The target was a DUF4468 domain-containing protein from Ekhidna.

Target sequence: MKKAVLMICMIAYFGVVNAQEEITFSDEELTKYATVMVWAEKQKEVMTETYNGWINNDQTLEAARFVKIKSAGGDSLKLQKFEVTDEELVAFEQIQTSYDSMTSSFKEVYIGKIKGDIGAGLYNSLKKELKSNDEIKTRYQAIYEGLKNESATEEEEESEE

Starting nanobody, numbered sequentially along the chain: QVQLVESGGGLVQPGGSLRLSCVASGARFINFDLMDMGWFRQAPGKEREGLSRIESDDLGGTSYSDSVKGRFTISRDNAKNTVYLQMNSLKPEDTAVYYCARLRPSSLSPYDADYWGQGTQVTVSS

Every structure and binding effect here was computed rather than measured.

## Variant 1: L34→F and S56→Q

With L34→F and S56→Q in place, the nanobody was predicted to bind worse than the start, our first working design. In CDR1, L34 had nestled against the target's M47, Y99 and T103, while S56 in CDR2 had hydrogen-bonded to target K44. Both replacements were bulkier, so crowding was plausible, but no reliable binding arrangement emerged to confirm it.

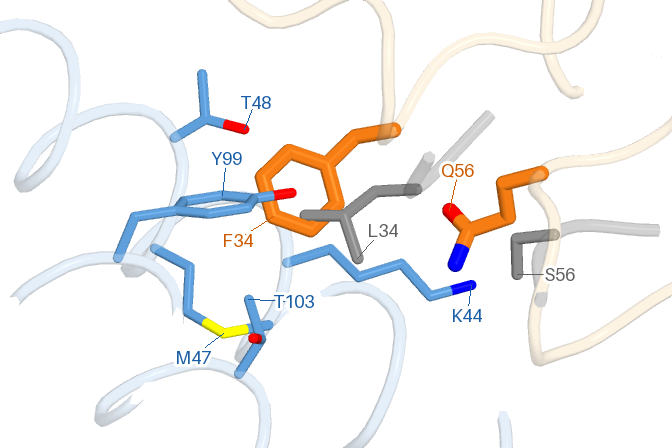
L34→F and S56→Q, with old side chains in gray, new ones in orange, and target K44, M47, Y99 and T103 in blue. Only one of the repeated predictions is pictured each time, with dashes for its possible hydrogen bonds; the text counts only contacts that most of the models share.

## Variant 2: D33→S

The D33→S variant was modelled as a far weaker binder than the working design. In CDR1, D33 had both rested against target Y99 and hydrogen-bonded to it. The variant could not be placed with confidence, and the shorter, uncharged serine was probably a poorer partner for the tyrosine hydroxyl.

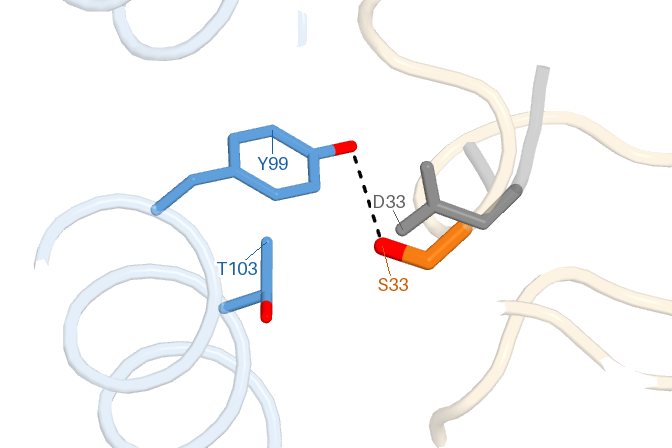
D33→S beside target Y99 and T103.

## Variant 3: N31→R and G60→F

Per the model, N31→R with G60→F probably impaired recognition severely. CDR1's N31 had hydrogen-bonded to target T48 and touched Y51 and Y99, while the backbone of CDR2's G60 had bonded to target K127. Large side chains may have fitted poorly at either site, although the new geometry was uncertain.

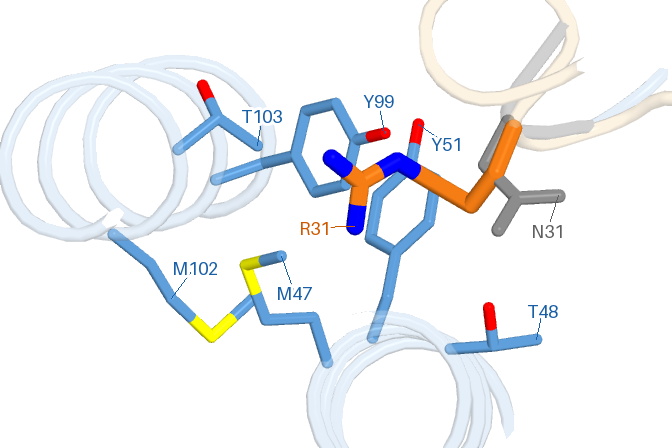
N31→R, overlaid on the earlier pose, near target T48, Y51 and Y99.

## Variant 4: D33→S and E55→Y

Given D33→S and E55→Y, the model expected greatly diminished binding. The aspartate that engaged target Y99 was gone again, whereas E55 in CDR2 had only grazed target K127. No dependable complex emerged, and since D33→S alone had been so costly, we learned little about the added tyrosine.

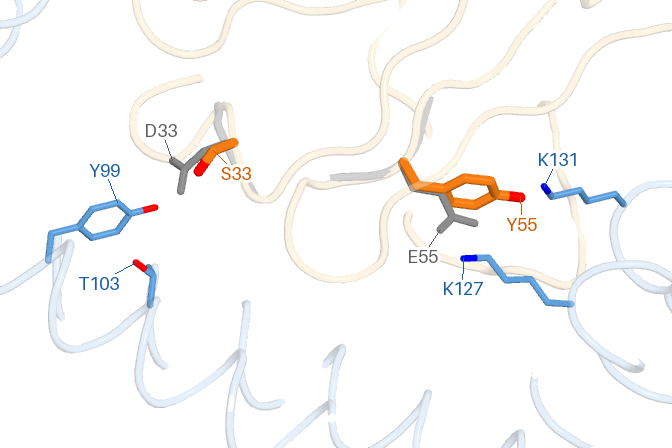
D33→S and E55→Y, overlaid on the earlier pose, with target Y99, T103, K127 and K131.

## Variant 5: I30→P and S56→G

In the variant carrying I30→P and S56→G, predicted recognition was far poorer than in the working design. CDR1's I30 had sat among target Y51, F66, V67 and K70, its backbone hydrogen-bonded to K70. Proline restricts the backbone, and glycine lacks the hydroxyl that serine could offer target K44. Either might explain why no convincing fit was found.

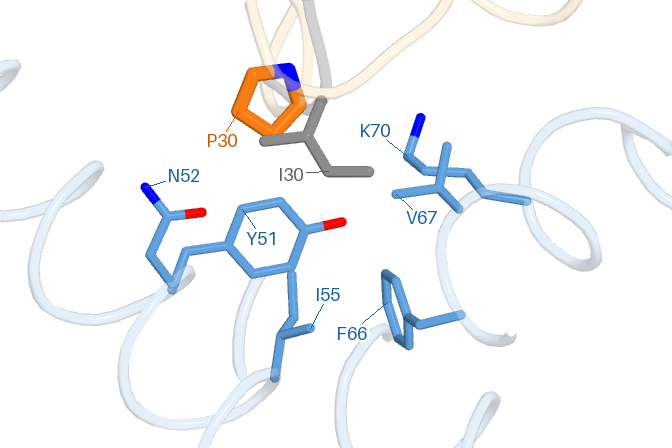
I30→P, overlaid on the earlier pose, among target Y51, F66, V67 and K70.

## Variant 6: I30→L and S107→G

When I30→L and S107→G were applied, computed binding went down. Leucine kept the hydrophobic character but moved the branch point, perhaps matching the patch around target Y51 less well. In CDR3, S107 had only brushed target M37, Y140 and Q141. The new placement was uncertain, and neither swap could be singled out.

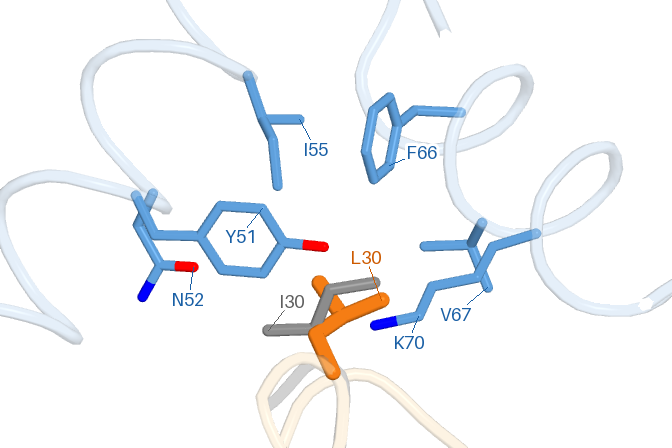
I30→L among target Y51, F66, V67 and K70.

## Variant 7: I30→T and P105→K

With I30→T and P105→K in place, the nanobody plausibly bound far worse, according to the prediction. Threonine brought a hydroxyl to a largely hydrophobic contact, and lysine replaced a rigid CDR3 proline that had leaned on target E41. One might imagine a new salt bridge there, but no trustworthy structure supported it.

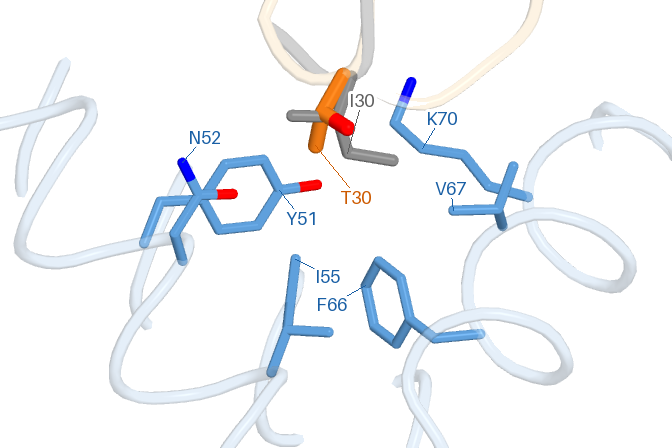
I30→T, overlaid on the earlier pose, near target Y51, F66, V67 and K70.

## Variant 8: D33→G

The D33→G variant was a much weaker predicted binder than the working design. Glycine removed the side chain that had met target Y99, and the binding mode became unclear. Taken with the serine result, this suggested that aspartate's reach or charge mattered.

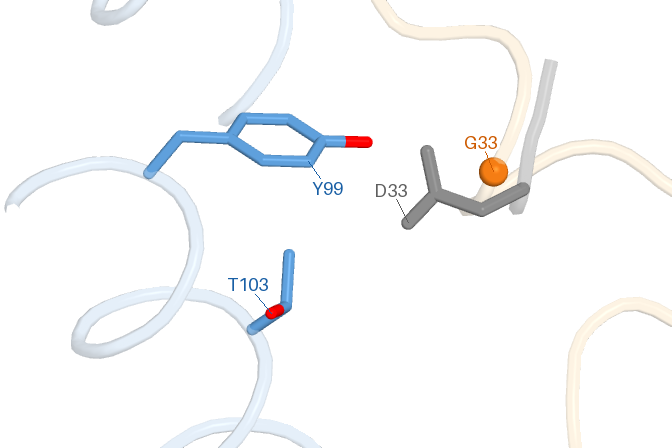
D33→G beside target Y99 and T103.

## Variant 9: I30→F

Per the model, I30→F probably impaired recognition sharply. Its new contacts could not be established, but the ring may have been too large for isoleucine's place beside target Y51, F66 and V67. Hydrophobicity alone seemed insufficient, and the start remained the working design.

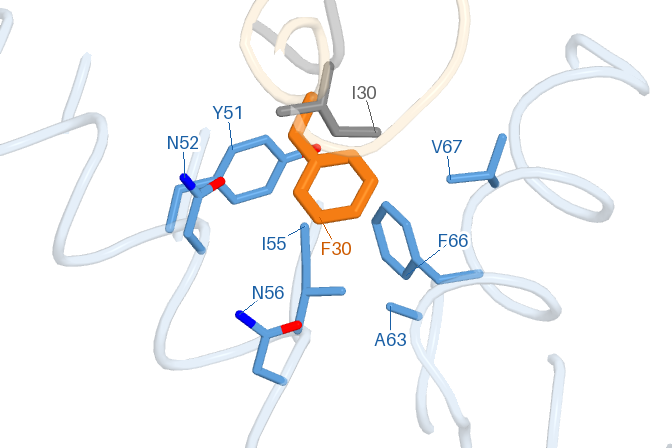
I30→F among target Y51, I55, F66 and V67.

## Variant 10: M35→F and L108→N

Given M35→F and L108→N, the model expected improved binding, and this became the working design. In CDR1, M35 had lacked a consistent partner, whereas F35 lay against target K44, whose long hydrocarbon stem can suit an aromatic ring. In CDR3, L108 had contacted target Y144 and E145 and made a backbone hydrogen bond to Q141. N108 merely skimmed target K127 and K131.

The nanobody also shifted. Its A27 and L34 gained backbone hydrogen bonds to target N52 and K44, respectively, and its R104 formed a salt bridge with target E145. Meanwhile its I30 left target V67, and its G60 and T62 lost backbone bonds to target K127 and K131. The exchange appeared favorable, though neither swap earned separate credit.

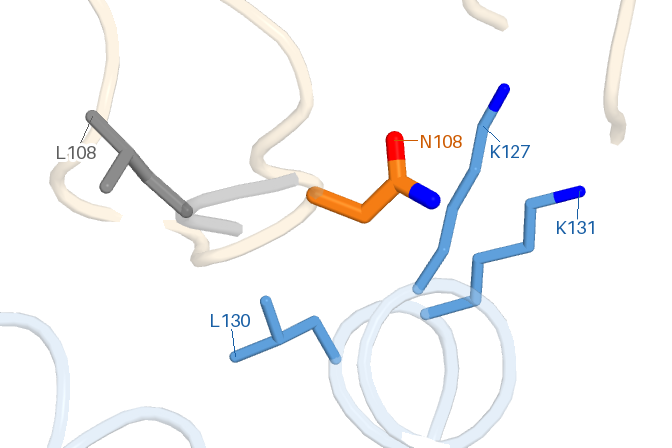
L108→N, with the old binder overlaid on the new pose, near target K127, L130 and K131.

## Variant 11: R28→P and R104→M

In the variant with R28→P and R104→M, modelled recognition was poorer than in the new working design. CDR1 position 28 only grazed target T48, before and after. In CDR3, methionine touched target E41 but gave up the salt bridge to E145, which now had the binder's negatively charged D112 nearby. These costs may have outweighed removing arginine's repulsion with target K148.

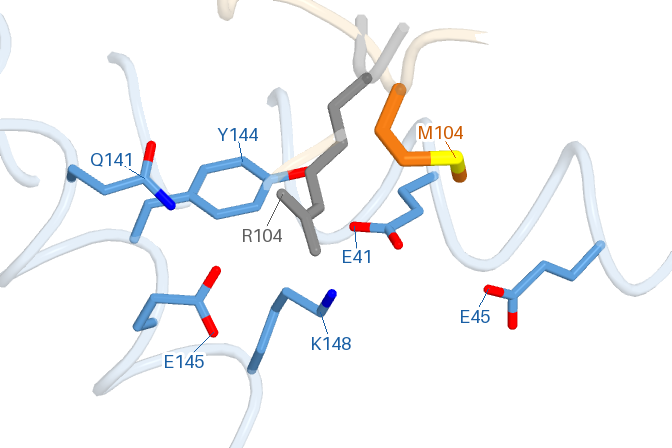
R104→M near target E41, E145 and K148.

## Variant 12: L34→Y and S109→W

When L34→Y and S109→W were applied, predicted binding fell steeply. The binder's L34 had fitted against target K44, M47 and T103, while CDR3's S109 had scarcely reached target L130 and K137. The complex was left unresolved. As in variant 1, a ring at position 34 may have caused crowding, but each time a second swap clouded the reading.

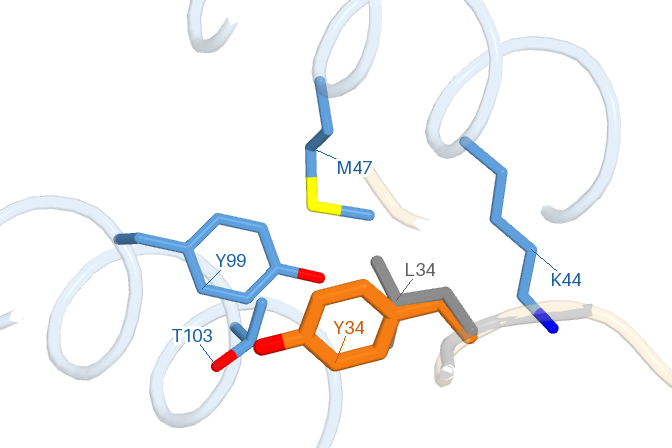
L34→Y, overlaid on the earlier pose, beside target K44, M47, Y99 and T103.

## Variant 13: R104→I

The R104→I variant was computed to be a weaker binder than the working design. Isoleucine lost the salt bridge to target E145 and hardly met E41. The nanobody moved, bringing its L59 against target I114 and its P105 backbone into a hydrogen bond with target Y144. However, its A27 lost the bond to target N52, and its N31 stopped packing against target T48. This lone swap strengthened the case for a positive charge at 104.

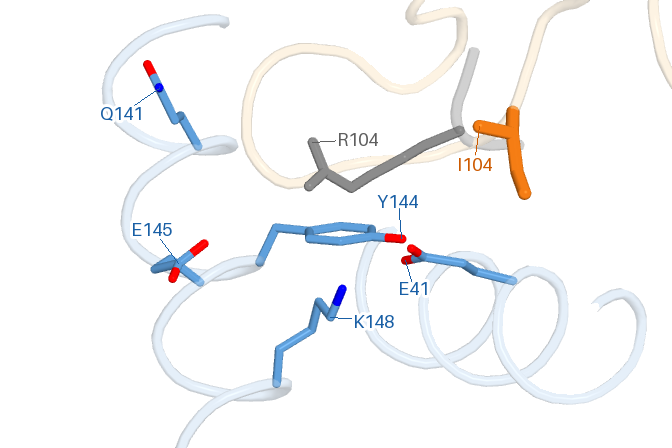
R104→I near target E41, Y144 and E145.

## Variant 14: S107→G and N108→L

With S107→G and N108→L in place, the model suggested better binding, and both were carried forward. The old CDR3 residues had lightly touched the target, S107 at Y140 and N108 at K127 and K131. Glycine and the restored leucine each just brushed target L130, which hardly explained the gain. Binder P105 did settle against target M37, perhaps through an adjustment of the loop.

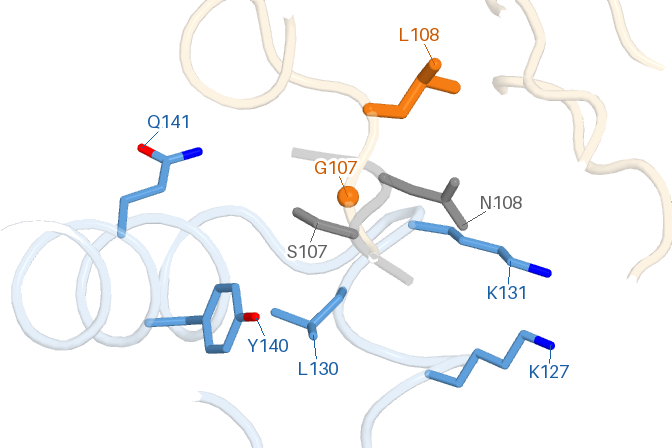
S107→G and N108→L near target K127, L130, K131 and Y140.

## Variant 15: N31→T

Per the model, N31→T probably enhanced recognition, and the swap was kept. This CDR1 threonine preserved the hydrogen bond to target T48 and the packing against T48 and Y99, but no longer rested on Y51. Its compact, branched shape may have suited the site. Elsewhere, binder E55 gained a salt bridge to target K131, although framework K80 approached the similarly charged target K78.

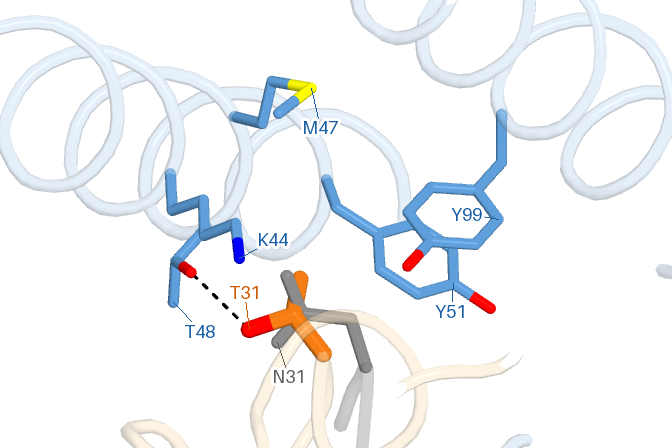
N31→T beside target T48, Y51 and Y99.

## What this target wanted

The best design was variant 15, which carried N31→T, M35→F and S107→G and was predicted to bind far better than the start, with a confidently modelled interface.

Final sequence: QVQLVESGGGLVQPGGSLRLSCVASGARFITFDLFDMGWFRQAPGKEREGLSRIESDDLGGTSYSDSVKGRFTISRDNAKNTVYLQMNSLKPEDTAVYYCARLRPSGLSPYDADYWGQGTQVTVSS

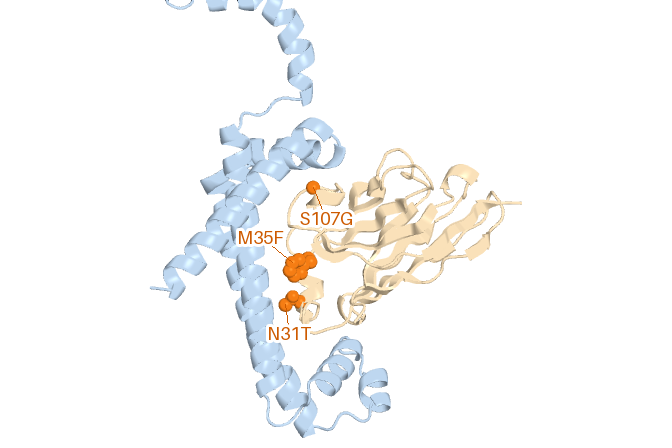
The final complex, with the target in pale blue, the binder in pale orange and side chains differing from the start as orange spheres.

The predictions favored a closely fitted CDR1: isoleucine at 30 against target Y51, N52 and I55, a small polar threonine at 31 for target T48, and aspartate at 33 for target Y99. Leucine at 34 and phenylalanine at 35 met target K44, though neither position was tested alone.

They also favored complementary charges, with binder R104 bridging to target E41 and E145, and binder E55 to target K127 and K131. Binder L59, P105 and Y111 added packing against target Y110, M37 and Q141, respectively.

The clearest things to avoid were shrinking D33, putting phenylalanine at 30 and making R104 hydrophobic. Other replacements at 30 and aromatic rings at 34 also looked unfavorable, but that evidence came only from paired swaps.